Biochemist: The target is a bacterial DUF4157 domain-containing protein, with this sequence: MNQFDLIERFRSILPIVEKWIEDTLEKHNADARPVISLPFSRLKAIFPPDLLNKAKSVVVKGMVPFPPLSRMGLPELSSMENMPMVGVTYKDTFFVNHLYQSESLHFHEMVHVVQWERLGIENFLLAYGYGLIQFGYQGSSLEKMAYSLQAKFDNGELPGDIVSIIQQETDAIWDKVYKFIATV

The starting minibinder is: QVPDGLFLWMLMEKLKASGTTDNLDEFLQELKEHHDKELAQIEDEDDRKFVEKVYNYNAGELRKLGEEIENQ

The predicted pose of the binder on its target:
Amino acid sequence: MNQFDLIERFRSILPIVEKWIEDTLEKHNADARPVISLPFSRLKAIFPPDLLNKAKSVVVKGMVPFPPLSRMGLPELSSMENMPMVGVTYKDTFFVNHLYQSESLHFHEMVHVVQWERLGIENFLLAYGYGLIQFGYQGSSLEKMAYSLQAKFDNGELPGDIVSIIQQETDAIWDKVYKFIATV
Amino acid sequence: QVPDGLFLWMLMEKLKASGTTDNLDEFLQELKEHHDKELAQIEDEDDRKFVEKVYNYNAGELRKLGEEIENQ
């Protein structure tokens, strides 16, 4: 299977993935807590209050929810759905495993909230899926951004105006993905 | 405080920056020591199984990176 074919097949199931995301968010809505309500003083100093109020954190036991890509027609990606992620973000809501509730992890997921908001659902899914297929989880540009900024957050080296920085870097990532997809 | 995937990320960045696999066994040992400390704090059987899954995945990713570097 060449990677262009896999990307096109992923693209074809995006409506199914989007529906799964909406259903999953609805299922966990009662357990979602605004990030602004959590005891994360450093996040409150970094992100606008409106964003922290819109962003939601859901604490789960065990695996964070991930779309069953194998059943959606992509059995080649079954290893992805079994990845033991400790955090995952869908739109403005992220899930964290109950053992991994640090402010650092919440910062990581807040980076993803900004990325989702900037790109919208379809473009984010395309950019993330392209990254996973081409480079794997660790090599995905959207994940690399979140880890790089998380390290700076932990070291006290985070630059000012972080939302603008995330948006600019996200736009640069999308520009590269779009150019690739447009030539296929 | 060493978060979930950030520790793996940092080890992978160190390995990539070195451009060799000379330190791979050392980094795998660091990953294992980090894991053992975390596991020692956990009594719930399902939680322990989850943490083992995370470790096994992370060790696998680090080994894959080592193989990629050797094939360069």
């Amino acid at each position: 299977m060449n990677q262009f074919d896999l990307i096109e097949r992923f693209r074809s199931i995006l409506p199914i993935v989007e529906k799964w995301i909406e259903d999953t968010l609805e299922k966990h809505n009662a357990d979602a807590r605004p990030v602004i309500s959590l005891p994360f003083s450093r996040l409150k100093a970094i992100f606008p209050p409106d964003l922290l109020n819109k962003a939601k954190s859901v604490v789960v036991k065990g695996m964070v929810p991930f779309p069953p890509l194998s059943r959606m027609g992509l059995p080649e990606l079954s290893s992805m759905e079994n990845m033991p992620m400790v955090g995952v973000t869908y739109k403005d809501t992220f899930f964290v495993n109950h053992l991994y509730q640090s402010e650092s992890l919440h910062f990581h997921e807040m980076v993803h909230v900004v990325q989702w908001e900037r790109l919208g659902i379809e473009n984010f899914l395309l950019a993330y899926g392209y990254g996973l297929i081409q480079f794997g989880y660790q090599g995905s540009s959207l994940e690399k951004m979140a880890y790089s900024l998380q390290a700076k957050f932990d070291n006290g080296e985070l630059p000012g105006d972080i939302v603008s920085i995330i948006q600019q870097e996200t736009d640069a990532i999308w520009d590269k993905v779009y150019k690739f997809i447009a030539t296929v | 405080q060493v978060p979930d995937g950030l520790f793996l990320w940092m080890l992978m960045e160190k390995l990539k920056a070195s451009g060799t696999t000379d330190n791979l066994d050392e980094f795998l040992q660091e990953l294992k020591e980090h894991h053992d400390k975390e596991l020692a704090q956990i009594e719930d059987e399902d939680d322990r199984k989850f943490v083992e899954k995370v470790y096994n995945y992370n060790a696998g990713e680090l080994r894959k990176l080592g193989e990629e570097i050797e094939n360069q």

All structures and outcomes here are computed predictions, not experimental measurements.

What happens when the binder's Asp47, in helix 3, is mutated to Trp?

Structural biologist: The mutant ranks far worse than the starting design, which is kept. Asp47 hydrogen-bonds to the target's His98 and rests against Leu99. Tryptophan spreads over target residues including Met63, Val86 and Asn97 and hydrogen-bonds to Tyr100, but the His98 bond disappears. The binder also shifts: its Gln1 gains contacts, while its Asp4 and Glu38 lose Tyr100. The large ring seems to fit only by displacing the binder.

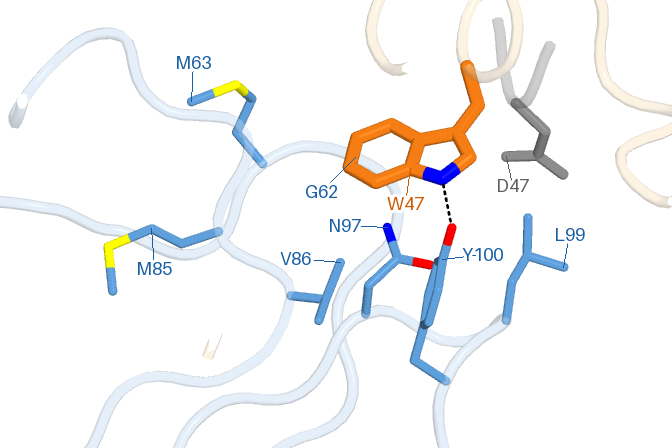
Asp47 to Trp, with the old side chain gray, the new one orange and target residues including Met63, Val86 and Tyr100 blue. Only one of the repeated predictions is pictured each time, with dashes for its possible hydrogen bonds; the description keeps to bonds found in a majority of the models.

Biochemist: What about Asp47 to Ile?

Structural biologist: That also ranks far worse, and Asp47 stays. The binder cannot be placed reliably, so there are no new contacts to interpret. An isoleucine side chain cannot hydrogen-bond to the target's His98, which may be the problem.

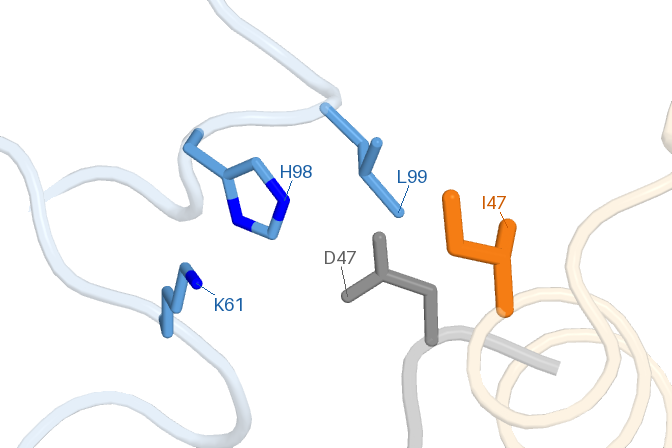
Asp47 to Ile, with the target's Lys61, His98 and Leu99.

Biochemist: And Gln1 to Asn at the binder's N-terminus, together with Lys53 to Gln in helix 3?

Structural biologist: The pair ranks about the same and is not adopted. Gln1 only grazes the target's Ser102, and asparagine finds no lasting partner. Lys53 lies against the target's Pro84, which glutamine just brushes. Neither original side chain appears essential.

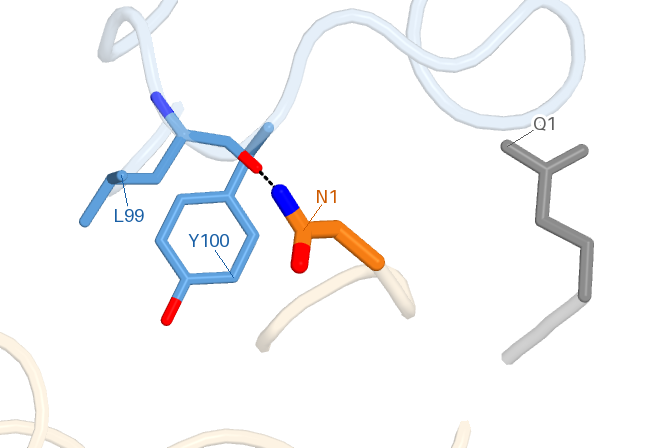
Gln1 to Asn, with the old binder overlaid on the new pose and the target's Leu99 and Tyr100.

Biochemist: How does Leu6 to Met in helix 1 do, combined with Val51 to Trp in helix 3?

Structural biologist: It ranks worse, so both are dropped. Methionine keeps leucine's contacts with the target's Gln150 and Ala151 and adds Tyr147. Trp51 presses against the target's Tyr100, which valine hardly reaches, while the binder's Glu38 and Phe50 lose that tyrosine. Tryptophan may be crowding them out, though the two mutations' effects cannot be separated.

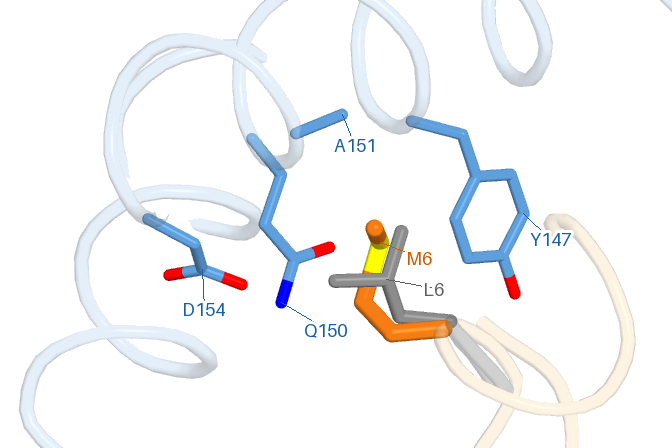
Leu6 to Met beside the target's Tyr147, Gln150 and Ala151.

Biochemist: What does Phe50 to Tyr do in helix 3?

Structural biologist: The ranking is essentially unchanged, and Phe50 stays. Its ring sits in a patch formed by the target's Gly62, Met63, Pro84, Val86, Asn97 and Tyr100. Tyrosine keeps most of this, giving up Pro84 and adding a hydrogen bond to the backbone of the target's Met85. That looks like an even trade.

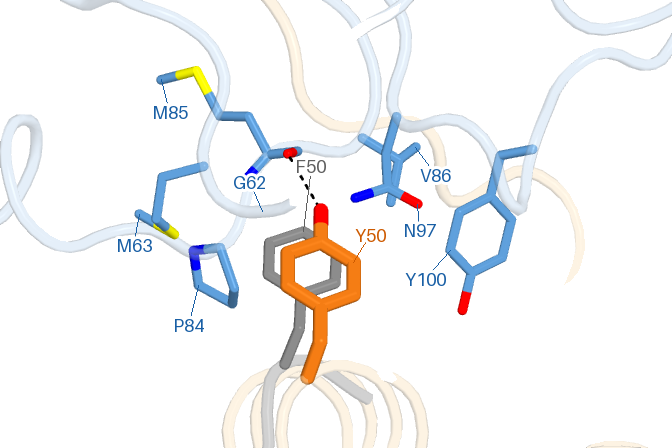
Phe50 to Tyr among the target's Met63, Pro84, Met85, Val86 and Tyr100.

Biochemist: Further along that helix, what about Tyr57 to Leu?

Structural biologist: This one ranks worse and is set aside. Tyrosine covers the target's Met83 and Pro84, whereas leucine reaches only Pro84. The binder's Gln1 and Pro3 pick up contacts around the target's Val86, but these apparently do not make up for the ring's longer reach.

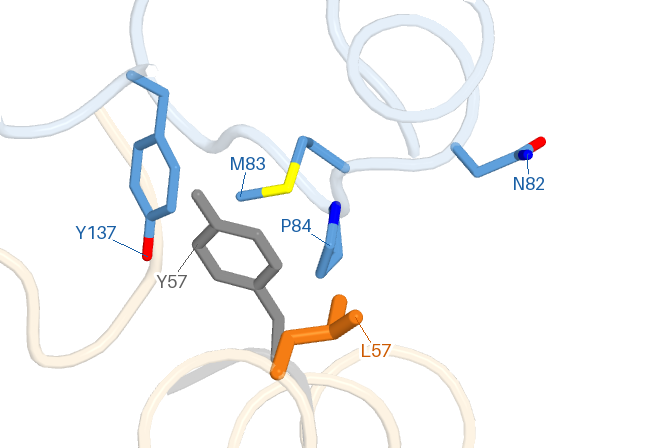
Tyr57 to Leu, with the target's Asn82, Met83, Pro84 and Tyr137.

Biochemist: Suppose we pair Leu6 to Lys with Glu61 to Trp, in helix 3?

Structural biologist: The mutant ranks worse, and neither mutation is kept. Lys6 forms a salt bridge with the target's Asp154 and retains Gln150, but loses Ala151. Glu61 skims the target's Gln138, while tryptophan makes no consistent contact. The binder's Asp4 also comes away from the target's Tyr100. A salt bridge may be poor compensation for nonpolar packing here, but either mutation could be responsible.

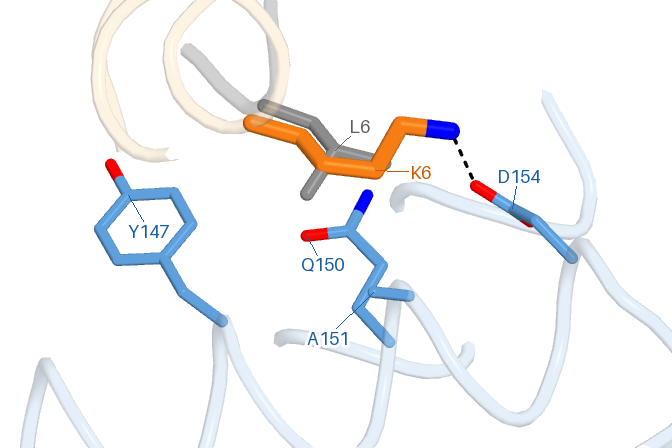
Leu6 to Lys near the target's Gln150, Ala151 and Asp154.

Biochemist: And Glu61 to Gln alone?

Structural biologist: It ranks about level with the best design so far, which remains the starting one. Both side chains make only glancing contact with the target's Gln138, so the charge seems unimportant. The binder's Asp4 again loses the target's Tyr100, suggesting that this loss alone costs little.

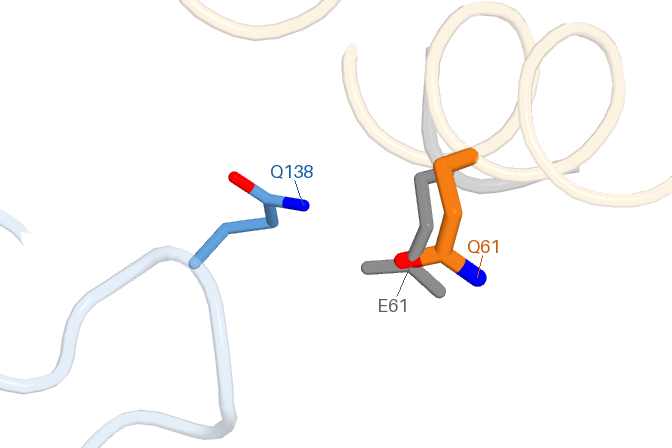
Glu61 to Gln beside the target's Gln138.

Biochemist: What about Glu38 to Gly in helix 2, along with Phe50 to Ser?

Structural biologist: Together they rank far worse and are discarded. Glu38 lies against the target's Tyr100 and hydrogen-bonds to it, and Phe50 fills the patch around the target's Met63 and Val86. Neither replacement holds any contact, although the binder's Gln1 gains some. Lost packing is the likely cause, and glycine may also loosen the helix, but each mutation's share is unknown.

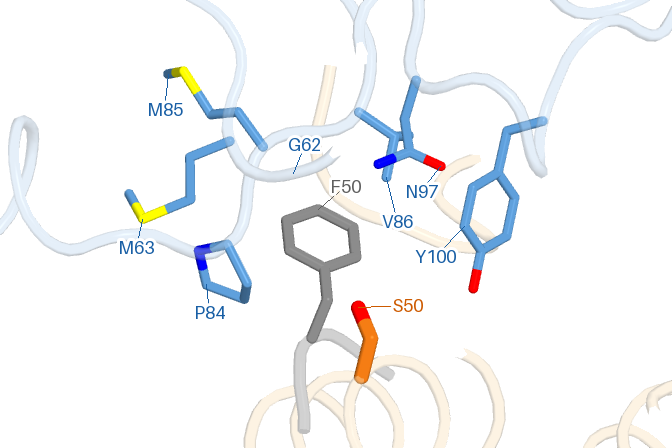
Phe50 to Ser, with the target's Met63, Val86, Asn97 and Tyr100.

Biochemist: How does Leu6 to Phe fare?

Structural biologist: It makes no real difference to the ranking, so leucine stays. Phenylalanine keeps the target's Gln150 and Ala151 and adds Tyr147, and the binder's Trp9 now meets Ala151 too. There appears to be room for a larger hydrophobic group, but no reward for it.

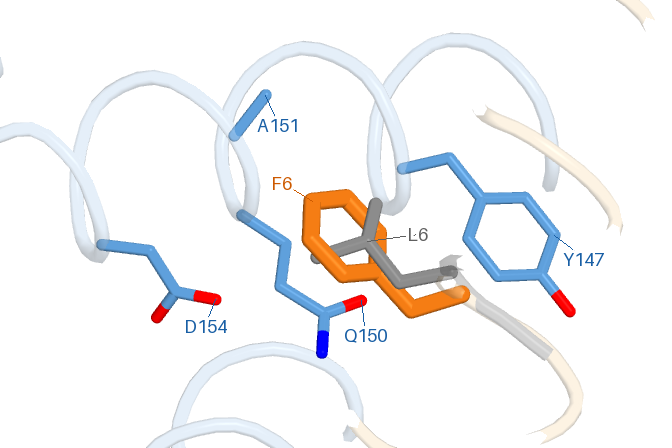
Leu6 to Phe alongside the target's Tyr147, Gln150 and Ala151.

Biochemist: What happens with Asp47 to Thr?

Structural biologist: Threonine ranks far worse and is rejected. The prediction gives no trustworthy arrangement of the complex. Since a small polar residue fares poorly, as tryptophan and isoleucine do, I infer that aspartate's charge or geometry matters for its hydrogen bond to the target's His98.

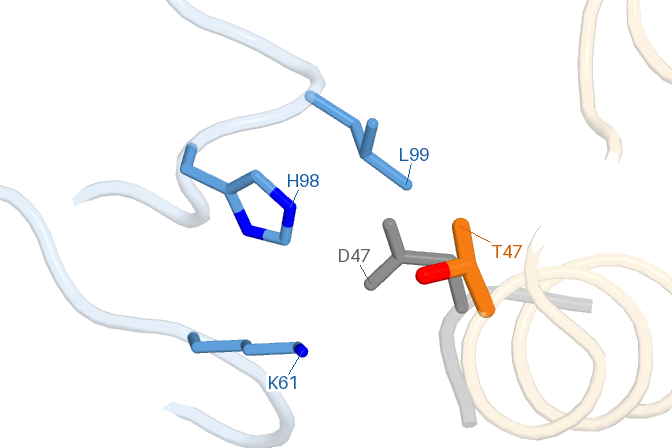
Asp47 to Thr, with the target's Lys61, His98 and Leu99.

Biochemist: And Pro3 to Val, in the binder's N-terminal loop?

Structural biologist: That ranks about the same and is not carried forward. Proline lightly touches the target's Ser104 and Gln150, while valine brushes Pro84, Val86 and Tyr100 instead. Exchanging one set of faint contacts for another seems to matter little.

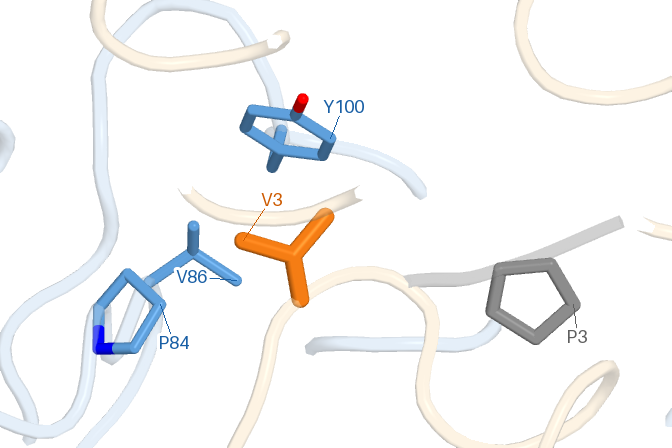
Pro3 to Val, with the old binder overlaid on the new pose and the target's Pro84, Val86 and Tyr100.

Biochemist: What does Phe50 to Val do?

Structural biologist: It ranks worse, so Phe50 remains. Of the whole target patch under the ring, valine retains only Met63. Tyrosine is tolerated here, so the position probably needs the breadth of an aromatic ring as well as hydrophobicity.

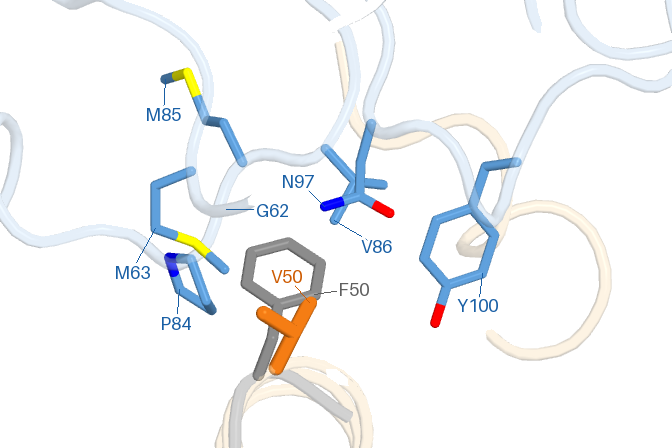
Phe50 to Val among the target's Gly62, Met63, Val86 and Tyr100.

Biochemist: In helix 1, how about Trp9 to Thr?

Structural biologist: The mutant ranks worse and is not retained. Tryptophan leans on the target's Tyr147, which threonine scarcely reaches. A new backbone hydrogen bond between the binder's Gln1 and the target's Tyr137 apparently cannot replace that aromatic packing.

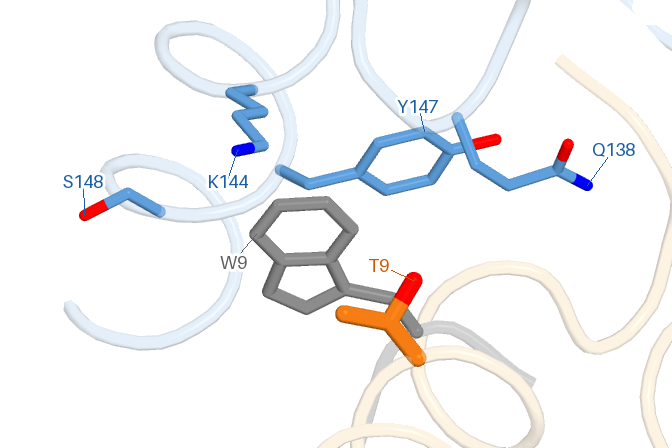
Trp9 to Thr, with the target's Gln138, Lys144, Tyr147 and Ser148.

Biochemist: And Trp9 to Phe, together with Asn58 to Glu in helix 3?

Structural biologist: This pair ranks better, and the mutant becomes the best design so far. Phe9 keeps the target's Tyr147 and also lies against Lys144. Position 58 has no persistent target contact before or after. The gain comes even though the binder's Lys16 now sits near the similarly charged Lys144, and its Glu38 loses packing with the target's Tyr100. The smaller ring may fit this target helix better, but Glu58 could help through helix stability or overall charge, so neither gets sole credit.

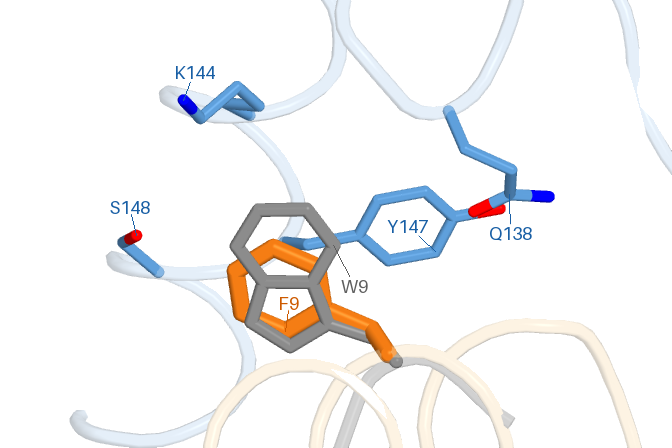
Trp9 to Phe, with the target's Gln138, Lys144, Tyr147 and Ser148.

Biochemist: On that background, what does Pro3 to Asp do?

Structural biologist: It ranks better than the best design so far and is kept. In that design, proline only grazes the target's Tyr100. Aspartate settles against the target's Leu105 and hydrogen-bonds to Gln150. The binder's Asp4 also gains a hydrogen bond to Tyr100, and its Glu38 regains packing there. Since valine brought no gain on the earlier background, the polar interaction probably matters more than simply removing proline.

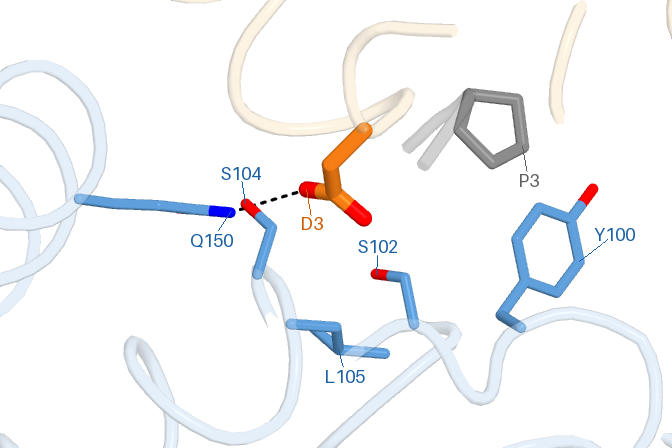
Pro3 to Asp near the target's Tyr100, Leu105 and Gln150.

Biochemist: Which design is best overall?

Structural biologist: The one carrying Pro3 to Asp, Trp9 to Phe and Asn58 to Glu. It ranks far better than the start, and its interface is predicted with confidence.

Its sequence is: QVDDGLFLFMLMEKLKASGTTDNLDEFLQELKEHHDKELAQIEDEDDRKFVEKVYNYEAGELRKLGEEIENQ

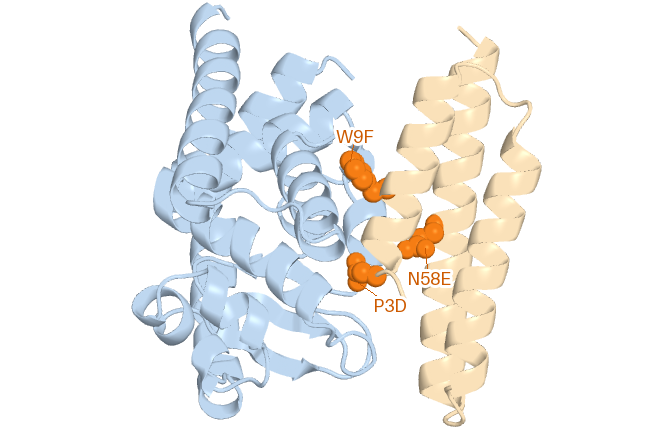
The whole final complex, with the target pale blue, the binder pale orange and side chains that differ from the start as orange spheres.

Biochemist: So what does this target want from a binder?

Structural biologist: The predictions favor a binder whose helix 3 covers the target's loops. That means aspartate at 47 for the target's His98, phenylalanine or tyrosine at 50 for the patch around Met63 and Val86, and tyrosine rather than leucine at 57 across Met83 and Pro84.

On binder helix 1, they favor an aromatic residue at 9 against the target's Tyr147, with phenylalanine ranking best when accompanied by Glu58. Leucine or phenylalanine serves at 6, beside the target's Gln150 and Ala151. In the preceding loop, aspartate at 3 supplies a hydrogen bond to Gln150. Binder positions 1, 53 and 61 appear to tolerate modest polar substitutions.

The predictions argue against replacing the binder's Asp47 or swapping its rings at 9, 50 and 57 for smaller nonaromatic side chains. Tryptophan at 51 or 61, lysine at 6 and glycine at 38 are also suspect, though each appears only in a double mutant. Extra contacts alone are no guarantee of tighter predicted binding, especially when they displace existing ones.